# Fitting a nanobody to an ArsR-type helix-turn-helix domain

Oily side chains and charged ones lie close together on this helical site, so a binder must cover the former without stranding the latter away from water. The target is an HTH arsR-type domain-containing protein from Actinomycetes, and the binder is a nanobody. Nothing here is measured: structures and binding outcomes all come from computation.

Target: MLRTPTDETRLRILAWLKEPPAAADGVTADAVAERFSLPRPVAVTHLRLLEATGMLRTSRSAGRVRYHRDDVRIAEVARMFEKGW

Starting nanobody: QVQLQESGGGLVQAGSSLRLACAATGSDPFILNIGWYRQAPGKQRGMVAIINFLGGAKYADSVKGRFTISRDNAKNTVYLQMNSLKPEDTATYYCHAYAVVLDGDESRPGNYWGQGTQVTVSS

Computed backbone of the complex, before any changes:
């Protein structure tokens, strides 16, 4: 069985979400799938992992879920080992 | 579940180099930070080097300038390049990761340890 998607793709998603208009509006799972040429279930898996860490937050509008980058949480997770691990 | 497997340890002379590798396998983990700890007999396990998901690294003072940690996110593997090895670097080296995995509809962070690899530096 081939390996599942890697952290590299999730890091690329986070980087894309720093750029307008995604930074302002958030993105749907379909937009991620299209942007990175992924099957939709694979895109959803990446987004769920990012949400589970708190790095993405969700909103719902017109029946659609949008994922938003949470810079405060990303910085917190990145600093975890700096606090005297 | 995430499994960590260390490799690259061995017996070398002082002044030599070794490269340790730690491969993470399992349910497609999102590794938030990963690194190396070491323990010599009769001593406490101590941090050697840690790298976070953004590439930020932290080192113990005793290894700064000699050891370099790097991460290959495409392979979920971390490497420790150990240069200018000294007898005091002799220890069992353990890989540790803090990672999030999806288990069905649930997600949870966890701490994962390898079984360790021996590094012995002779004078």
């Amino acid at each position: 069985m081939l390996r599942t998607p890697t952290d590299e793709t999730r890091l690329r998603i986070l980087a894309w979400l720093k750029e307008p208009p995604a930074a302002a509006d958030g993105v749907t799972a379909d937009a991620v799938a299209e942007r990175f040429s992924l099957p939709r279930p694979v895109a959803v898996t990446h987004l769920r992992l990012l949400e589970a860490t708190g790095m993405l937050r969700t909103s719902r509008s017109a029946g659609r879920v949008r994922y938003h980058r949470d810079d405060v949480r990303i910085a917190e997770v990145a600093r975890m080992f700096e606090k005297g691990w | 579940q995430v499994q960590l497997q260390e490799s690259g340890g061995g017996l070398v002379q002082a002044g030599s180099s070794l490269r340790l590798a730690c491969a993470a396998t399992g349910s497609d983990p999102f590794i938030l930070n990963i690194g190396w700890y070491r323990q010599a007999p009769g001593k406490q396990r101590g941090m050697v080097a840690i790298i976070n998901f953004l590439g930020g690294a932290k080192y113990a003072d005793s290894v700064k300038g000699r050891f370099t940690i790097s991460r290959d996110n495409a392979k979920n593997t971390v490497y420790l390049q150990m240069n200018s090895l000294k007898p005091e670097d002799t220890a069992t080296y353990y890989c540790h990761a803090y990672a999030v995995v999806l288990d069905g509809d649930e997600s949870r962070p966890g701490n994962y340890w390898g079984q360790g690899t021996q590094v012995t530096v002779s004078s």

Numbering is sequential along each chain, with no antibody scheme. Every edit is to the binder, and each variant is compared with the template, the best design so far.

## The CDR1 and CDR2 contacts

Is the N52F, A57V variant predicted to be the better binder? No, it is predicted worse. In CDR2, Asn52 hydrogen-bonds to the target's Ala78 backbone. Phe52 cannot, and rests on target Phe81 and Glu82, while Val57 makes no lasting contact. The pose shifts, perhaps to accommodate the added bulk.

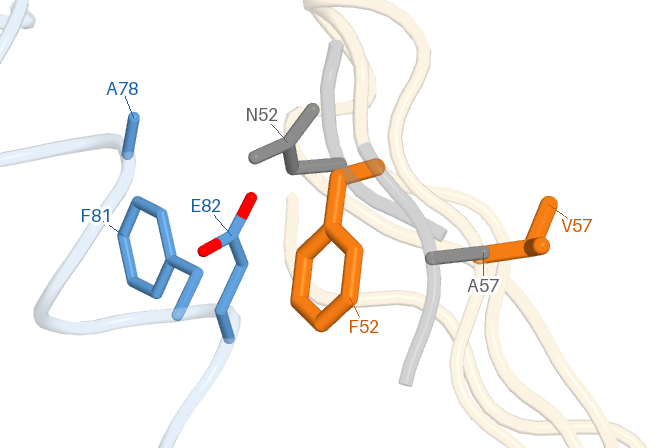
N52F and A57V near target Ala78, Phe81 and Glu82, with old side chains gray, new ones orange and target residues blue. Only one of the repeated predictions is pictured each time, with dashes for its possible hydrogen bonds; some don't hold up in repeat predictions, and the text doesn't count them.

Is the F30D, F53V variant expected to bind more strongly or more weakly? Far more weakly, with no reliable pose. The template's Phe30, in CDR1, covers a patch including target Leu49, Leu50 and Met55, and its Phe53, in CDR2, meets target Met55, Ile74, Val77 and Ala78. Putting a charge on one oily patch while withdrawing bulk from the other is probably costly.

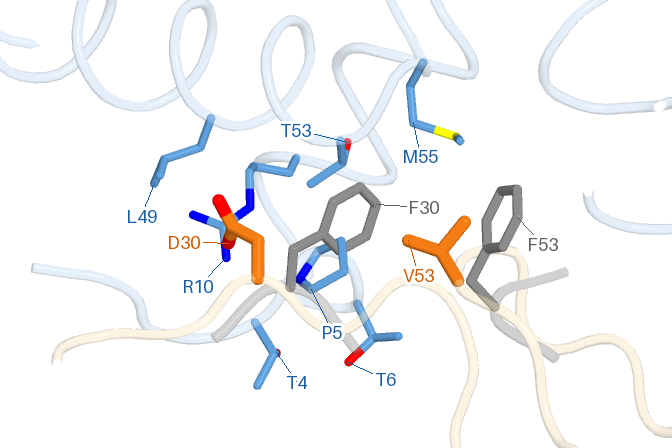
F30D and F53V with target Arg10, Leu49, Thr53 and Met55.

After F30Y and N52R, does the modelled binder hold the target more or less avidly? Far less avidly, and no dependable pose emerges. Tyr30 would bring a hydroxyl to the oily patch, and Arg52 a long cation to the spot beside target Ala78. Either could be responsible.

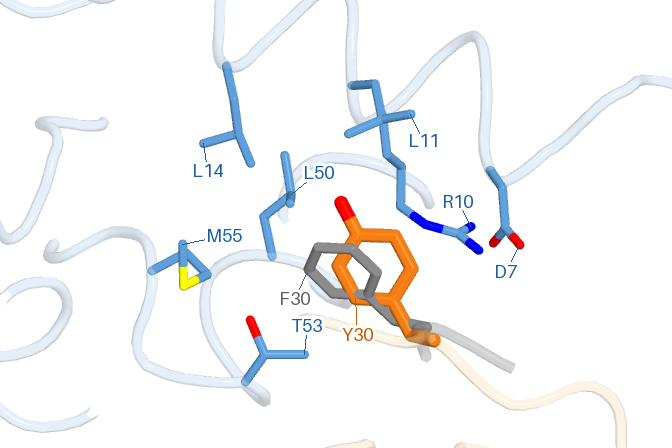
F30Y with target Arg10, Leu11, Leu50 and Met55.

## CDR3 and the rim

Does the D28Y, Y98F variant gain or lose predicted affinity? Neither. In CDR1, Tyr28 trades a salt bridge with target Arg10 for packing against target Pro5, Thr6, Thr45 and His46. In CDR3, the ring at 98 moves from target Met80 to Trp85. The exchanges may simply balance.

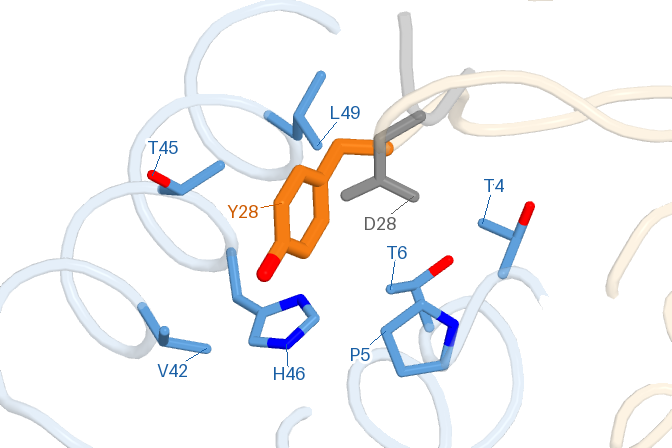
D28Y with target Pro5, Thr6, Thr45 and His46.

Are Y98V and L102F predicted to make the binder stickier? No, less sticky. Val98 loses target Met80 and only grazes Trp85. Phe102 keeps target Arg48 and Leu49 but loses Thr45, and the backbone hydrogen bonds linking binder Gly104 and Asp105 to target Arg48 disappear. CDR3 seems less well seated.

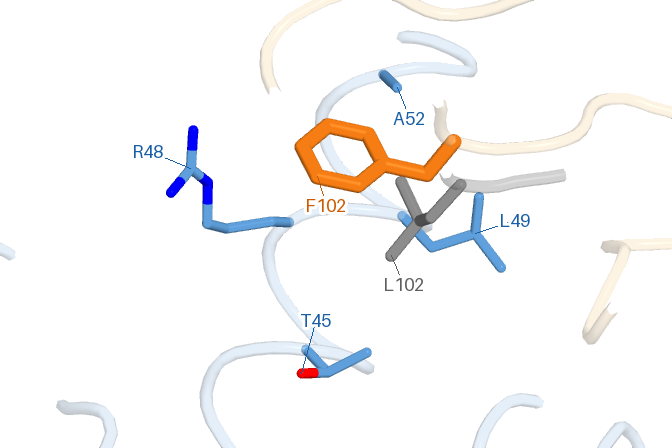
L102F with target Thr45, Arg48, Leu49 and Ala52.

Does the I50T, L102Y variant come out as the better binder in the prediction? No, it comes out worse. Thr50, in CDR2, gives up packing on target Phe81, and Tyr102 only brushes target Thr45 and Leu49. Leucine at 102 may fit this helix face better than a flat ring does.

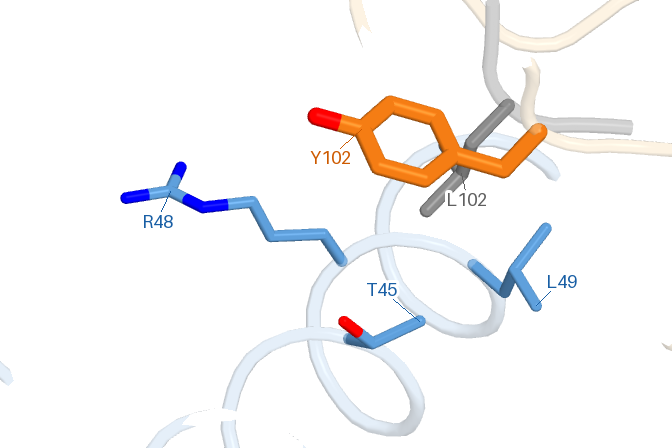
L102Y with target Thr45, Arg48 and Leu49.

Which describes the modelled N33D, Y98L variant, a stronger binder or a weaker one? A weaker one. Asp33, in CDR1, still touches target Phe81, now setting a charge against the ring, while Leu98 scarcely reaches target Met80. Both non-aromatic replacements at 98 lose packing, though neither is tried alone.

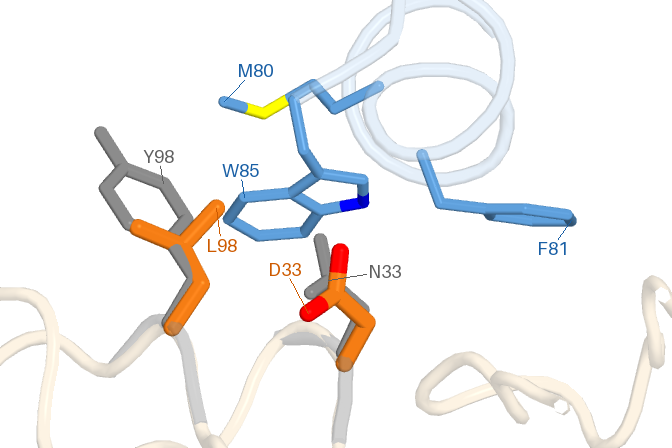
N33D and Y98L with target Met80, Phe81 and Trp85.

After I50M and D105Y, is binding computed to be more or less avid? It looks unchanged. Met50 takes over isoleucine's contact with target Phe81. Position 105, in CDR3, hydrogen-bonds to target Arg48 through its backbone, which tyrosine supplies just as aspartate does.

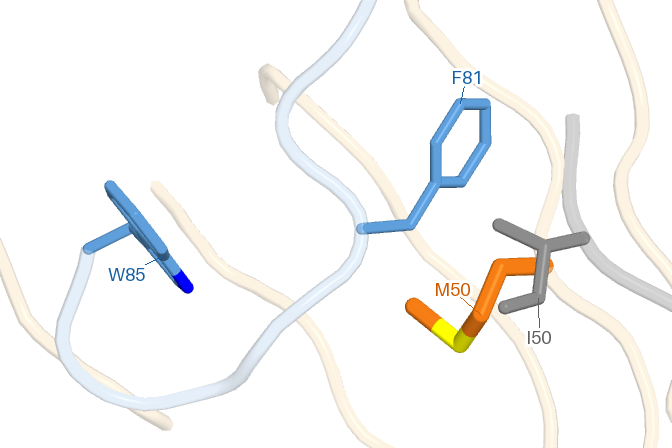
I50M with target Phe81 and Trp85.

Is affinity predicted to rise or fall with D28R and D105T? It stays about level. Arg28 gives up the salt bridge to target Arg10 and lies against target Pro5, while Thr105 keeps the backbone bond to target Arg48. With even a charge reversal tolerated, that salt bridge appears dispensable.

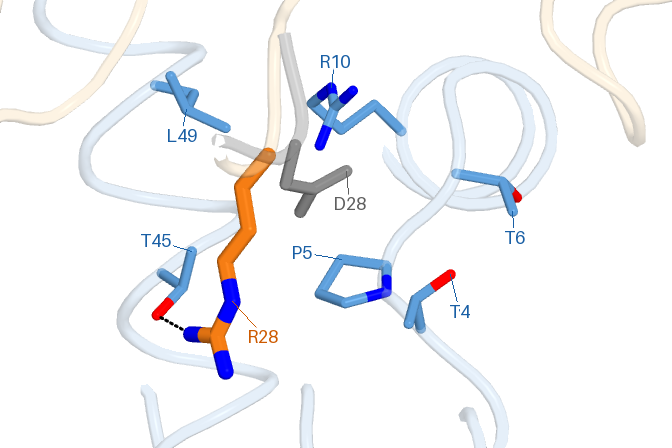
D28R with target Pro5, Thr6 and Arg10.

## The hydrophobic face

Should N33D and A57P make the binder stickier, by prediction? No, far less sticky, and no trustworthy pose is found. Asp33 again brings a charge to where asparagine meets target Phe81. Ala57 hardly touches the target, so any harm from proline more likely comes from constraining the CDR2 backbone.

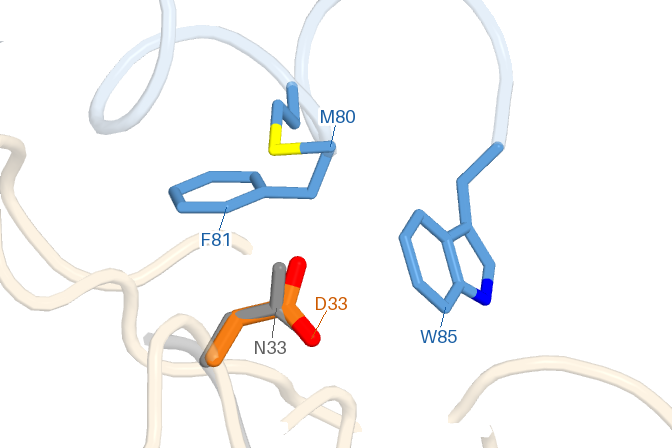
N33D laid onto the template's pose, with target Met80, Phe81 and Trp85.

Is the F30M, D105E variant predicted to bind better? Yes, and it becomes the template. Met30 keeps target Arg10, Leu49, Leu50 and Met55 while releasing Asp7 and Thr53, and Glu105 has no steady contact. The contacts alone do not explain the gain. Flexible methionine may settle into the patch more comfortably, but the two edits share the credit.

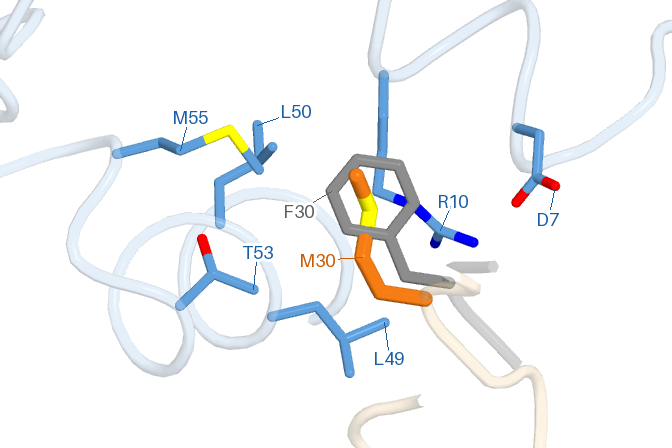
F30M with target Arg10, Leu49, Leu50 and Met55.

Is the P29Y, I50D variant modelled as stronger or weaker? Neither; it is about equivalent. Tyr29, in CDR1, preserves proline's backbone hydrogen bond to target Arg10. Asp50 leaves target Phe81, but the pose shifts and binder Leu32 reaches that ring, possibly compensating.

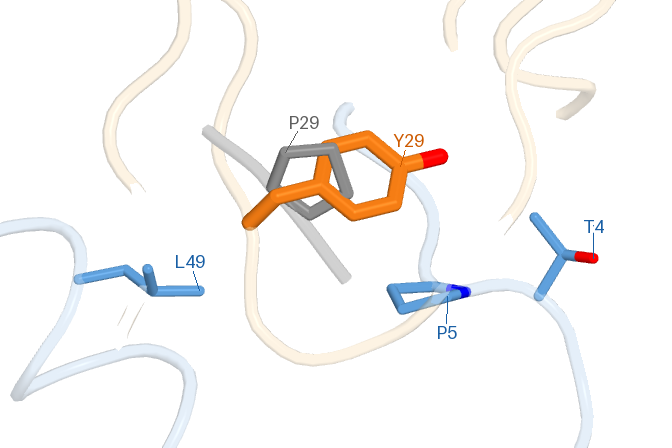
P29Y with target Thr4, Pro5 and Leu49.

With L32Y and G56P, is the target expected to be held more or less avidly? Far less avidly, with no credible pose. The template's Leu32, in CDR1, sits against target Thr53 and Val77, where tyrosine may be too large. Gly56 only skims target Phe81, but proline there could distort CDR2.

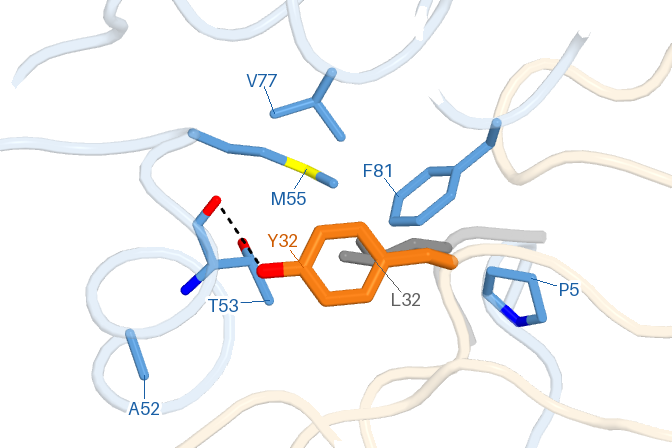
L32Y with target Thr53, Met55, Val77 and Phe81.

Do P29E and F53I bring a predicted gain or loss of affinity? Neither. Glu29 retains the backbone bond to target Arg10. Ile53 leaves target Leu11, Met55, Val77 and Ala78 for Asp7, while binder Leu32 gains target Trp85 and binder Asn52 bonds to the target's Met80 backbone. These contacts may offset the missing ring.

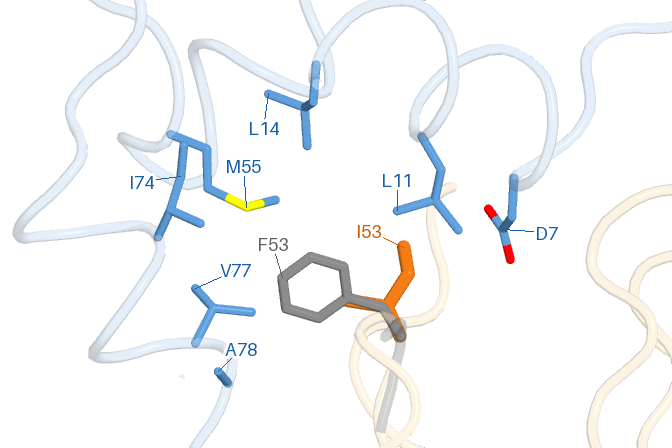
F53I with target Asp7, Leu11, Met55 and Val77.

Are N33F and F53Y expected to make the binder stickier? Yes, and this variant becomes the template. Phe33 replaces a hydrogen bond to the target's Met80 backbone with packing on target Met80 and Phe81, a natural setting for a ring. Tyr53 keeps target Leu11 and Met55 but releases Val77 and Ala78. Framework Tyr37 gains a bond to the target's Trp85 backbone, although binder Pro29 and Asn52 lose their hydrogen bonds. Better nonpolar coverage is a plausible cause, with neither edit isolated.

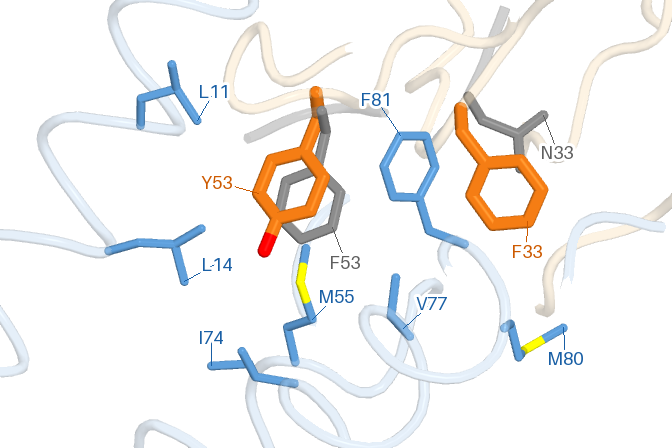
F53Y and N33F with target Leu11, Met55, Met80 and Phe81.

## The flanks of the site

Is the G56Y, K58D variant the better binder in the model? No, it is far worse. Tyr56 adds packing on target Ala78 and Phe81, but Asp58, also in CDR2, loses lysine's packing and backbone hydrogen bond with target Glu82, and may repel that acid. The pose shifts, taking binder Leu32 off target Met55 and Val77.

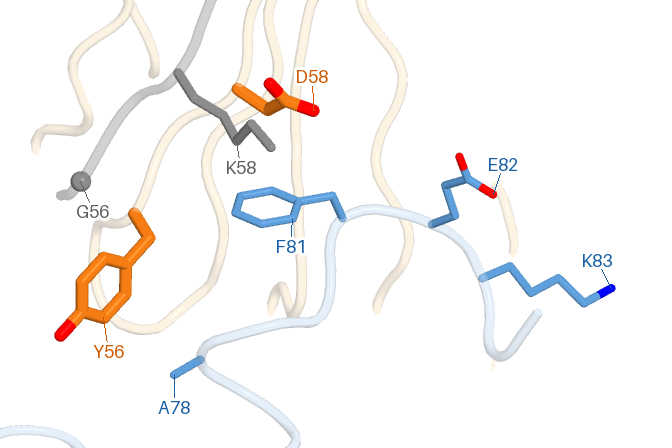
K58D and G56Y with target Ala78, Phe81, Glu82 and Lys83.

Is the M30F, P109S variant predicted to be stronger or weaker? Weaker. Phe30 touches the same target residues as Met30, while Ser109, in CDR3, loses proline's packing on target Thr53, and the pose shifts. This fits a preference for methionine at 30, but losing proline's contact and rigidity could equally explain it.

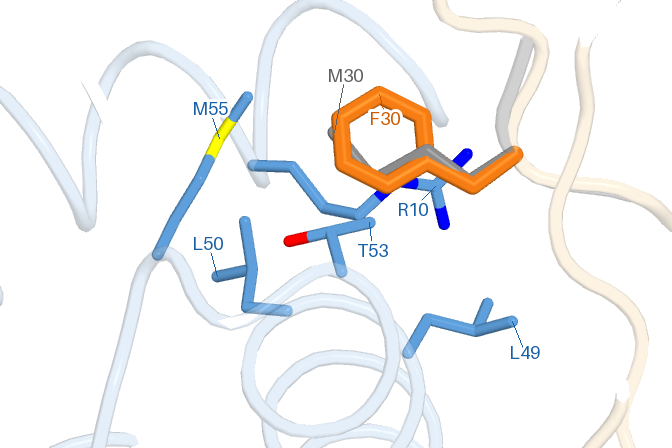
M30F with target Arg10, Leu49, Leu50 and Thr53.

After L54F and L102Y, is predicted binding more or less avid? Far less avid. In CDR2, Leu54 only grazes target Leu11, whereas Phe54 spreads across target Leu11, Leu14, Met55, Ile74, Val77 and Ala78. Tyr102 adds target Thr45. Yet the pose shifts, binder Leu32 loses target Met55 and Val77, and binder Tyr37 loses its hydrogen bond. The new packing seems to displace a better arrangement.

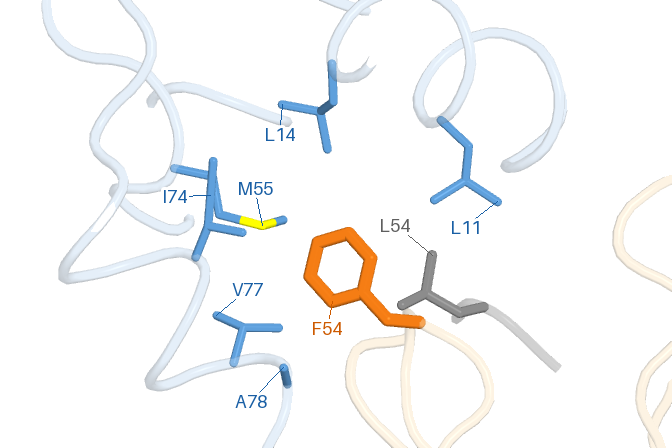
L54F with target Leu11, Leu14, Met55, Ile74 and Val77.

Does the K58F, L102W variant gain or lose computed affinity? It loses heavily, and no convincing pose remains. Phe58 cannot supply lysine's side-chain hydrogen bond to the target's Glu82 backbone, and Trp102 may be too bulky for the spot by target Arg48 and Leu49.

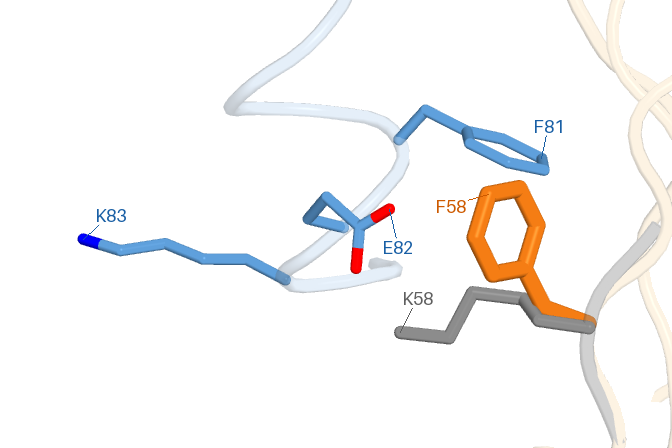
K58F laid onto the template's pose, with target Phe81, Glu82 and Lys83.

## The whole interface

The best design carries F30M, N33F, F53Y and D105E. It is predicted to bind far better than the starting nanobody, with moderate confidence in the modelled interface.

Final nanobody: QVQLQESGGGLVQAGSSLRLACAATGSDPMILFIGWYRQAPGKQRGMVAIINYLGGAKYADSVKGRFTISRDNAKNTVYLQMNSLKPEDTATYYCHAYAVVLDGEESRPGNYWGQGTQVTVSS

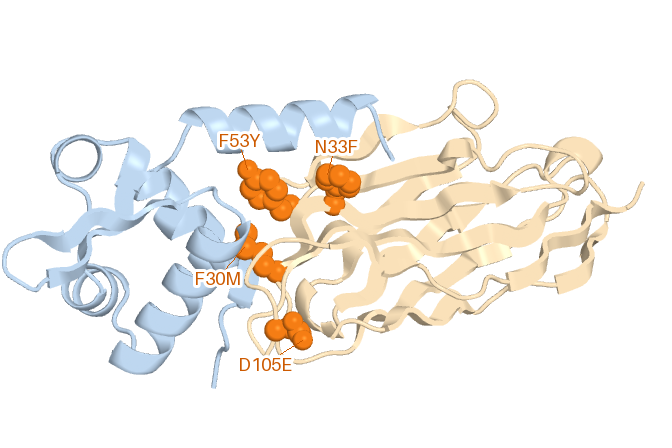
The final complex, target pale blue and binder pale orange, with side chains that differ from the start as orange spheres.

Because every edit comes paired, preferences at single positions remain inferences. The predictions favor a nonpolar core of moderate bulk: binder Met30 on target Leu49 and Leu50, binder Leu32 on target Thr53, Met55 and Val77, and binder Phe33 on target Met80 and Phe81. They also favor keeping Tyr53 against target Leu11 and Met55, an aromatic residue at 98 near target Met80, Leu102 on target Arg48 and Leu49, and Pro109 on target Thr53.

At the edges, binder Lys58 bonds to the target's Glu82 backbone, and framework Tyr37 and Arg71 engage target Trp85 and Asp7 respectively. Binder positions 28, 29 and 105 accept varied side chains, and 50 shows some tolerance.

The predictions disfavor variants with aspartate at binder positions 30, 33 or 58, tyrosine at 30, proline at 56 or 57, bulky replacements at 52, or rings at 32, 54, 56, 58 or 102. Extra contact appears worthwhile only when the core stays seated.